# Mutating an antibody Fv against a CopG family protein

The target is a ribbon-helix-helix protein of the CopG family from Candidatus Bathyarchaeota archaeon, possibly a single domain of it.

Target sequence: MEKVQVNLRIEKDLIEKVDMLVRQGFFKNRTEAFLVALNRLIKDCLKQFLRKKLDKIRQGTEKYPSPTDVIIKMHEEKE

Starting Fv, numbered sequentially along each chain: VH: QVQLVQSGAEVRKPGASVKVSCKASGDGFANYAWSWVRQAPGQGLEWMGSIYPLSGRAAYAQKFQGRVTITADESTSTAYMELSSLRSEDTAIYYCARFDVFLLALDSWGKGTLVTVSS VL: DIQMTQSPSTLSASIGDRVTITCRASEGIGNNLAWYQQKPGKAPKLLIYKASTLFSGAPSRFSGSGSGTDFTLTISSLQPDDFATYYCQQTWRAPETFGGGTKLEIK

Structure prediction before any mutation:
Amino acid sequence: MEKVQVNLRIEKDLIEKVDMLVRQGFFKNRTEAFLVALNRLIKDCLKQFLRKKLDKIRQGTEKYPSPTDVIIKMHEEKE
Amino acid sequence: QVQLVQSGAEVRKPGASVKVSCKASGDGFANYAWSWVRQAPGQGLEWMGSIYPLSGRAAYAQKFQGRVTITADESTSTAYMELSSLRSEDTAIYYCARFDVFLLALDSWGKGTLVTVSS
Amino acid sequence: DIQMTQSPSTLSASIGDRVTITCRASEGIGNNLAWYQQKPGKAPKLLIYKASTLFSGAPSRFSGSGSGTDFTLTISSLQPDDFATYYCQQTWRAPETFGGGTKLEIK
């Protein structure tokens, strides 16, 4: 999978906390910490999207989406 | 506020393995680290390792590297510690404790699990 | 690994005494030090984190000081409930090692 370089300016206090988590062995490095955070953000957005779809199905206004269709759609958006 | 419920006491023979569980009540399981600390009879506290469920990474004390495996299950809010190739000197109380990454301290402790290793 | 040397290993004191327990790190750890109290048959409990910050619910007679390598826990006026074993722990980096403990006994 192709990788794209991203450059960030981050508050000193925040990055020091990330470095602390790395020293604890909770992340391999800063990059892994950021990737885990990004993946959590996307996962939370997916949960909200699916919750809204299930609410509409419960009200009888929308067909229940296949879990496979939702997973394929999210992978396409990730790329 | 959080309660940590550990599995019951275990008796094992030398060379066996033991797996201890620690179920956390409360929110945010993945956002804390979960540490295992043991205490042999009449002795002090010994840090064994810790897991951060958010990353899935564990860190271990060198002494236990290769014999200890620490895991976590977010769906059940449960941490596990497995110690293999048990020896009599592994007889101890094994504590799980919650590590708050902002306090940098173990702010809540389980009651401990006695593991006895005898022939 | 960071070694934590705690002294004294045993301390005898009377109710009302001012007590000081020390902890020394083998390398600089900033203020990343926690103090725990443990009574016989019970799990430890957190007293102080980040060297000097009192944990919620801990009695105000406990205080901590120090940074870098040298740290102290002070009990300003001993109460009966304070006879216990005290541990320091460095939380700067893994492995997050403990001191050997200080047993505080009634004189």

Every structure and binding outcome here comes from computation rather than experiment.

## VH S50G

VH S50, in CDR-H2, only grazes target F26. Does S50G predict stronger binding, weaker binding or no change?

No change. Glycine grazes F26 too, so the serine side chain probably contributes little. The starting design stays.

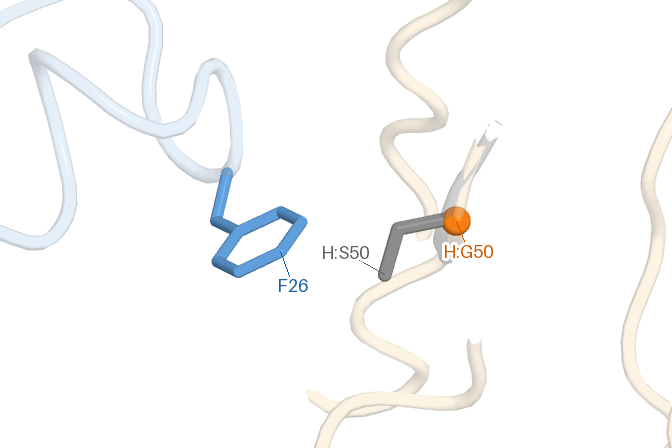
VH S50G beside target F26, with the old side chain gray, the new one orange and target residues blue. In every panel, a dashed line is a polar contact in that particular model; only those that persist from model to model count as bonds in the text.

## VH L54M

VH L54, in CDR-H2, rests against R40 on a target helix. Would L54M be a stronger or weaker candidate?

Neither; it is predicted to be equivalent and is not kept. Methionine just brushes target V36 and R40, so this flexible chain seems to offer no more useful packing than leucine.

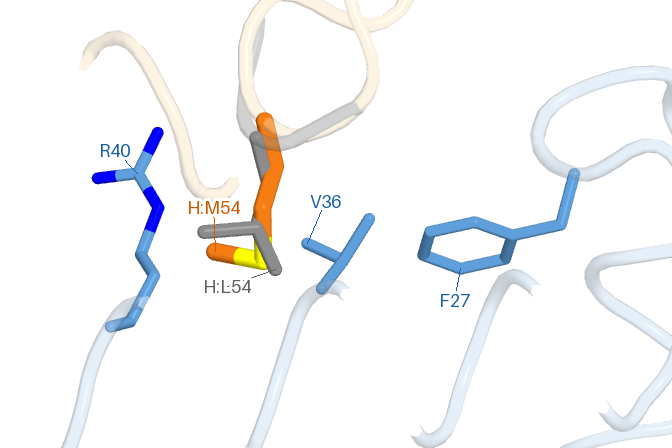
VH L54M with target F27, V36 and R40.

## VH Y52R

VH Y52, in CDR-H2, packs against F26 and F27 in a target loop. Is Y52R predicted to be beneficial, detrimental or neutral?

Detrimental, and tyrosine stays. The mutant has no reliably modelled pose, so its contacts cannot be read. A flexible, charged side chain is plausibly a poor substitute for a ring beside two phenylalanines.

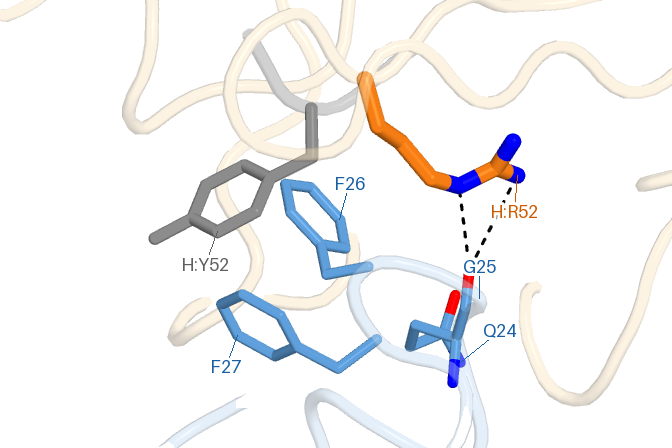
VH Y52R with target Q24, G25, F26 and F27.

## VH L54Y

VH L54 still packs only against target R40. Which is predicted to bind more tightly, L54Y or the best design so far?

The mutant, which becomes the best design so far. Tyrosine packs against target F27, V36, A37 and R40, and the backbones of VH Y54 and P53 both hydrogen-bond to R40. The broad ring likely covers a largely hydrophobic patch that leucine and methionine leave mostly open.

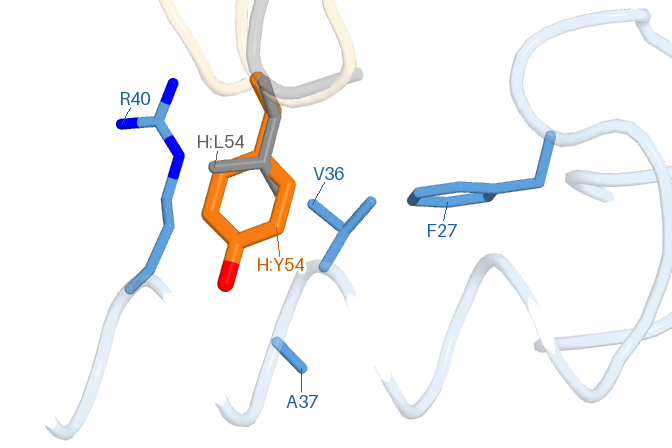
VH L54Y with target F27, V36, A37 and R40.

## VH F102Y

VH F102, in CDR-H3, lightly touches target K17. Should F102Y strengthen binding, weaken it or leave it unchanged?

The prediction is no change, so phenylalanine stays. Tyrosine makes no consistent contact with the target, suggesting that its added hydroxyl finds no partner at this edge of the interface.

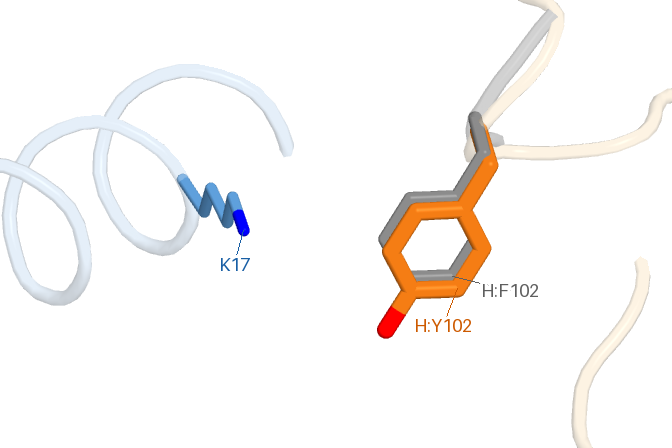
VH F102Y with target K17.

## VH R57D

VH R57, in CDR-H2, lies against target F26, F27 and K28 and forms a salt bridge with target E32. Would R57D make a stronger or weaker candidate?

Weaker, the prediction suggests, and it is set aside. Aspartate forms a salt bridge with K28 and hydrogen-bonds to its backbone, but also brings negative charge close to E32. That repulsion and the loss of arginine's packing probably outweigh the new bonds.

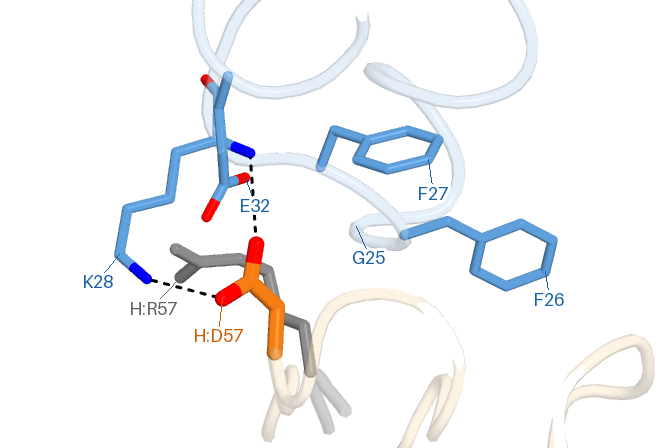
VH R57D with target G25, F26, F27, K28 and E32.

## VL E96Y

VL E96, in CDR-L3, makes only marginal contact with target Q24 in the best design so far. Which label fits E96Y: beneficial, detrimental or neutral?

Beneficial, by prediction, and it is carried forward with VH L54Y. Tyrosine both hydrogen-bonds to Q24 and packs against it. Contacts shift elsewhere: VH L104 moves from target M20 to Q24 and VH F102 picks up M20, while VH R57 leaves target F26 and VH F99 leaves Q24. A large, neutral ring may enclose Q24 better than a carboxylate, which is costly to bury.

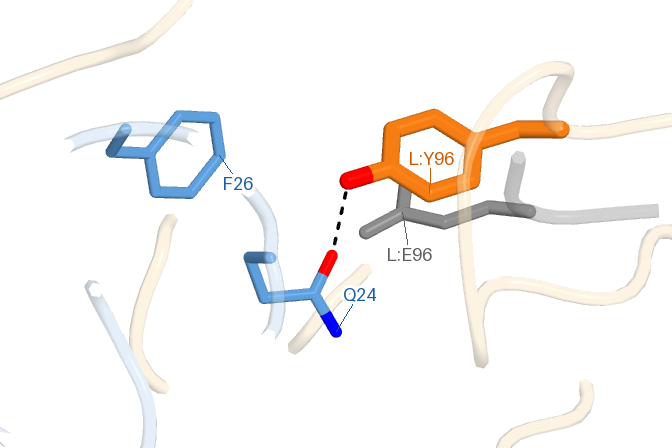
VL E96Y with target Q24 and F26.

## VH Y52F/VL A94M

VH Y52 packs against target F26 and F27, while VL A94, in CDR-L3, now has no lasting target contact. Does Y52F/A94M or the best design so far have the tighter predicted binding?

The double mutant does, and both mutations are kept. VH F52 retains both aromatic contacts, and VL M94 reaches F26. Dropping a hydroxyl and adding a longer nonpolar chain could each suit this hydrophobic loop, but neither is tested alone, so the credit cannot be divided.

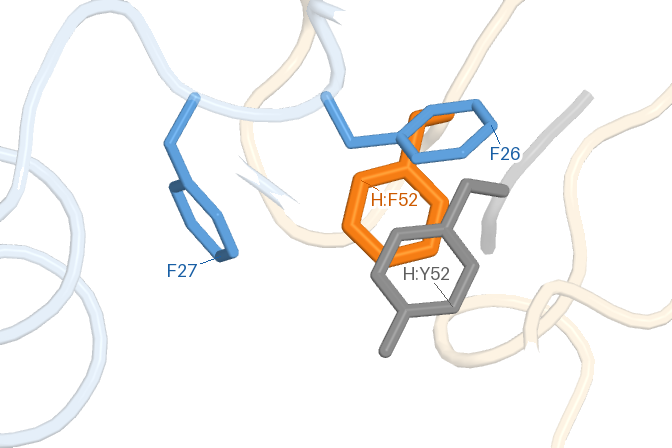
VH Y52F, one of the two mutations, with target F26 and F27.

## VH S55R

VH S55, in CDR-H2, hydrogen-bonds to the backbone of target F26 and sits against F27. Does S55R mean stronger, weaker or unchanged predicted binding?

Much weaker, so serine stays. Arginine still packs against F27 and gains packing and a salt bridge with target E32, but the bond to F26 is gone. VH R57 loses its packing on target F27 and K28, and VH P53 its bond to target R40. The long side chain probably disrupts a close fit that a small one allows.

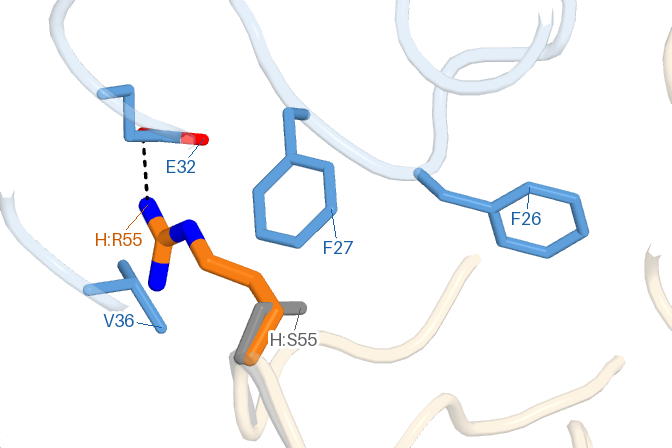
VH S55R with target F26, F27, E32 and V36, the old binder overlaid on the new pose.

## VL T91H/W92V

In CDR-L3, the backbones of VL T91 and W92 hydrogen-bond to target Q24. W92 also packs against target R23 and bonds to it through its own backbone. Is T91H/W92V a stronger or weaker candidate?

It looks weaker in the prediction and is dropped. Both bonds to Q24 survive, but valine makes neither contact with R23. Losing tryptophan's broad face against arginine is a plausible cause, though histidine may share the blame.

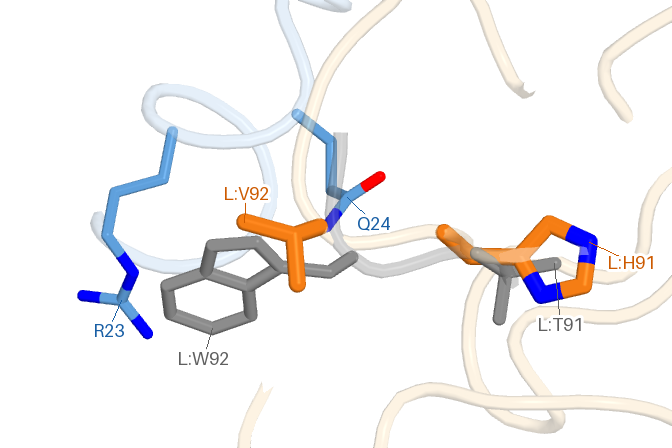
VL T91H/W92V with target R23 and Q24.

## VL Y96N

VL Y96 hydrogen-bonds to target Q24. Should Y96N be labelled beneficial, detrimental or neutral?

It is predicted to be detrimental, so tyrosine stays. Asparagine also bonds to Q24, but VH L104 slips back from Q24 to target M20, VH F102 loses M20, and VH P53 loses its bond to target R40. New packing by VH R57 on target F26 and VL M94 on Q24 does not make up for it. Tyrosine's bulk seems to matter beyond its hydrogen bond.

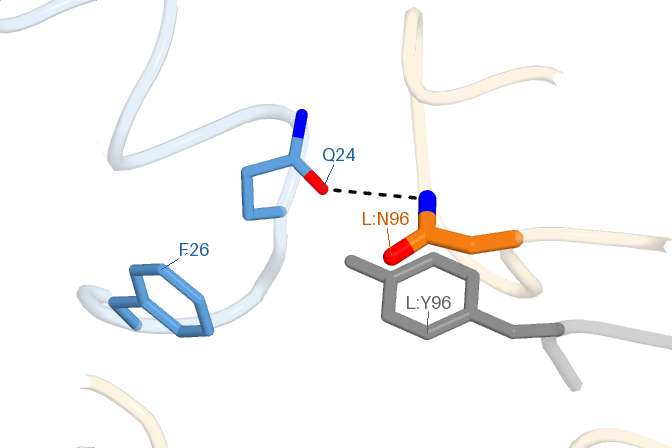
VL Y96N with target Q24 and F26.

## VH V101F

VH V101, in CDR-H3, nestles against target L21 and F26. Which should bind more tightly, V101F or the best design so far?

The best design so far, by a wide predicted margin, and valine stays. Phenylalanine touches the same two residues, but VH F102 comes off target M20 and VH L104 off target Q24. The ring may be too large for the space, displacing its neighbours in the loop.

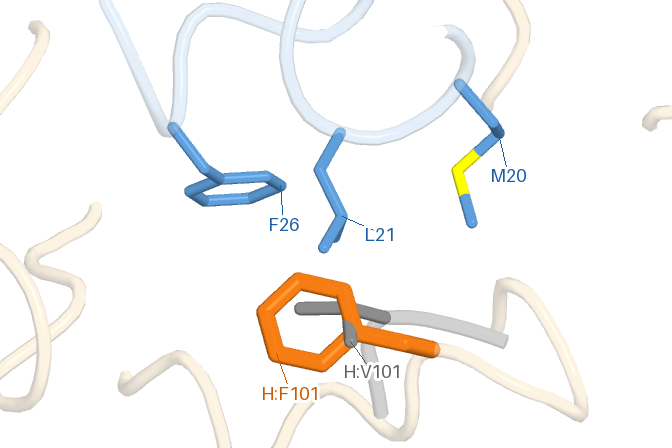
VH V101F with target M20, L21 and F26.

## VH F52V/VL T91Q

VH F52 packs against target F26 and F27, and the VL T91 backbone bonds to target Q24. Is the forecast for F52V/T91Q stronger binding, weaker binding or no change?

Far weaker, and neither mutation is kept. Valine reaches only F26, and glutamine scarcely meets Q24. VH V101 gains contact with Q24, but VL W92 loses its bond there, VH P53 its bond to target R40, and VH F102 its packing on target K17. Both parts of the interface appear to loosen, and the damage cannot be assigned to either mutation alone.

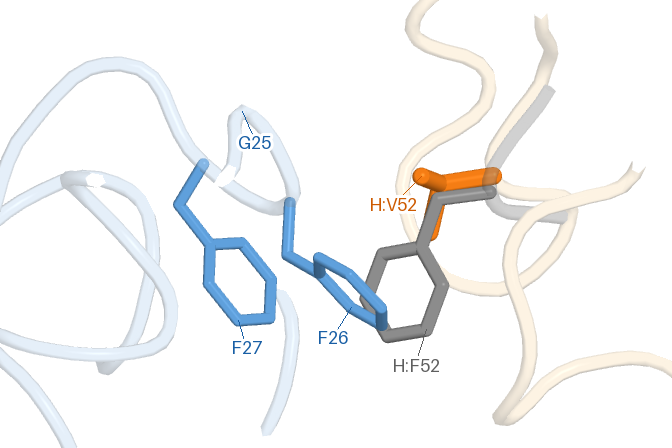
VH F52V, one of the two mutations, with target G25, F26 and F27.

## VH P53K

VH P53, in CDR-H2, hydrogen-bonds through its backbone to target R40. Would P53K be the stronger or the weaker candidate?

Much the weaker, as modelled, so proline stays. The bond disappears, and lysine places a positive charge near R40. VH Y54 also loses target V36 and A37, and VH A33 loses target F26. Repulsion and the loss of proline's hold on the loop's shape may both contribute.

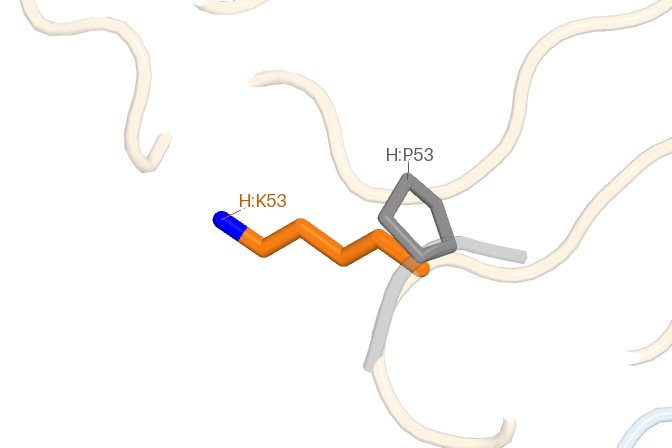
VH P53K, with no target residue near enough to be drawn.

## VH F52W

VH F52 lies against target F26 and F27. Is F52W expected to be beneficial, detrimental or neutral?

Detrimental, and phenylalanine stays. Tryptophan keeps both contacts and adds target L21, so the contacts do not explain the result. Its larger ring system may simply fit less comfortably.

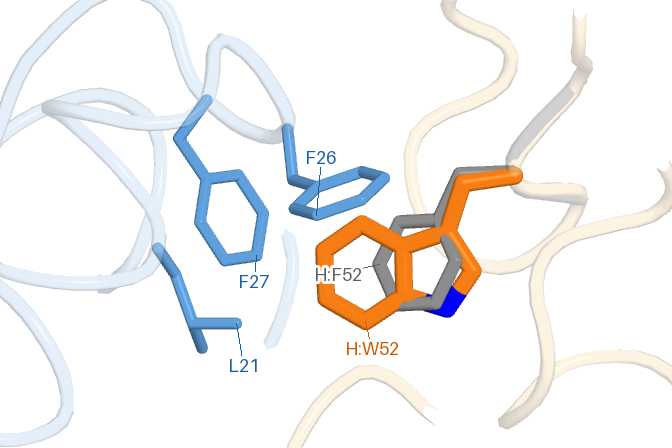
VH F52W with target L21, F26 and F27, the old binder overlaid on the new pose.

## Which design comes out best?

The best carries VH Y52F/L54Y and VL A94M/E96Y. Its predicted binding is far better than that of the starting design, and its interface is modelled with confidence.

Final sequence: VH: QVQLVQSGAEVRKPGASVKVSCKASGDGFANYAWSWVRQAPGQGLEWMGSIFPYSGRAAYAQKFQGRVTITADESTSTAYMELSSLRSEDTAIYYCARFDVFLLALDSWGKGTLVTVSS VL: DIQMTQSPSTLSASIGDRVTITCRASEGIGNNLAWYQQKPGKAPKLLIYKASTLFSGAPSRFSGSGSGTDFTLTISSLQPDDFATYYCQQTWRMPYTFGGGTKLEIK

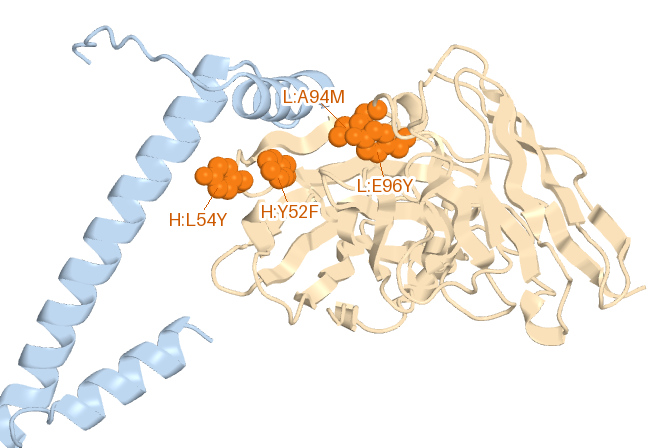
The whole final complex, with the target pale blue, the binder pale orange and side chains that differ from the start as orange spheres.

## What does this target want from a binder?

The predictions favor nonpolar cover for target F26 and F27. VH A33, F52, F99 and V101 and VL M94 surround F26, and F52 also reaches F27. Size appears to matter: a single aromatic ring suits VH 52, and a compact valine suits VH 101.

Around target V36, A37 and R40, they favor tyrosine at VH 54 and proline at VH 53, with VH framework residue E74 forming a salt bridge to R40. Nearby, a small serine at VH 55 bonds to the target backbone, and arginine at VH 57 pairs with target E32.

At target R23 and Q24, they favor tyrosine at VL 96 and keeping VL T91 and W92, whose backbones supply hydrogen bonds. VH 50 and 102 tolerate the small changes tried.

The predictions argue against like charges near target E32 or R40, arginine at VH 52 or 55, and oversized rings at VH 52 or 101. A new salt bridge or extra contact is no assurance of tighter predicted binding, especially when neighbouring contacts are lost.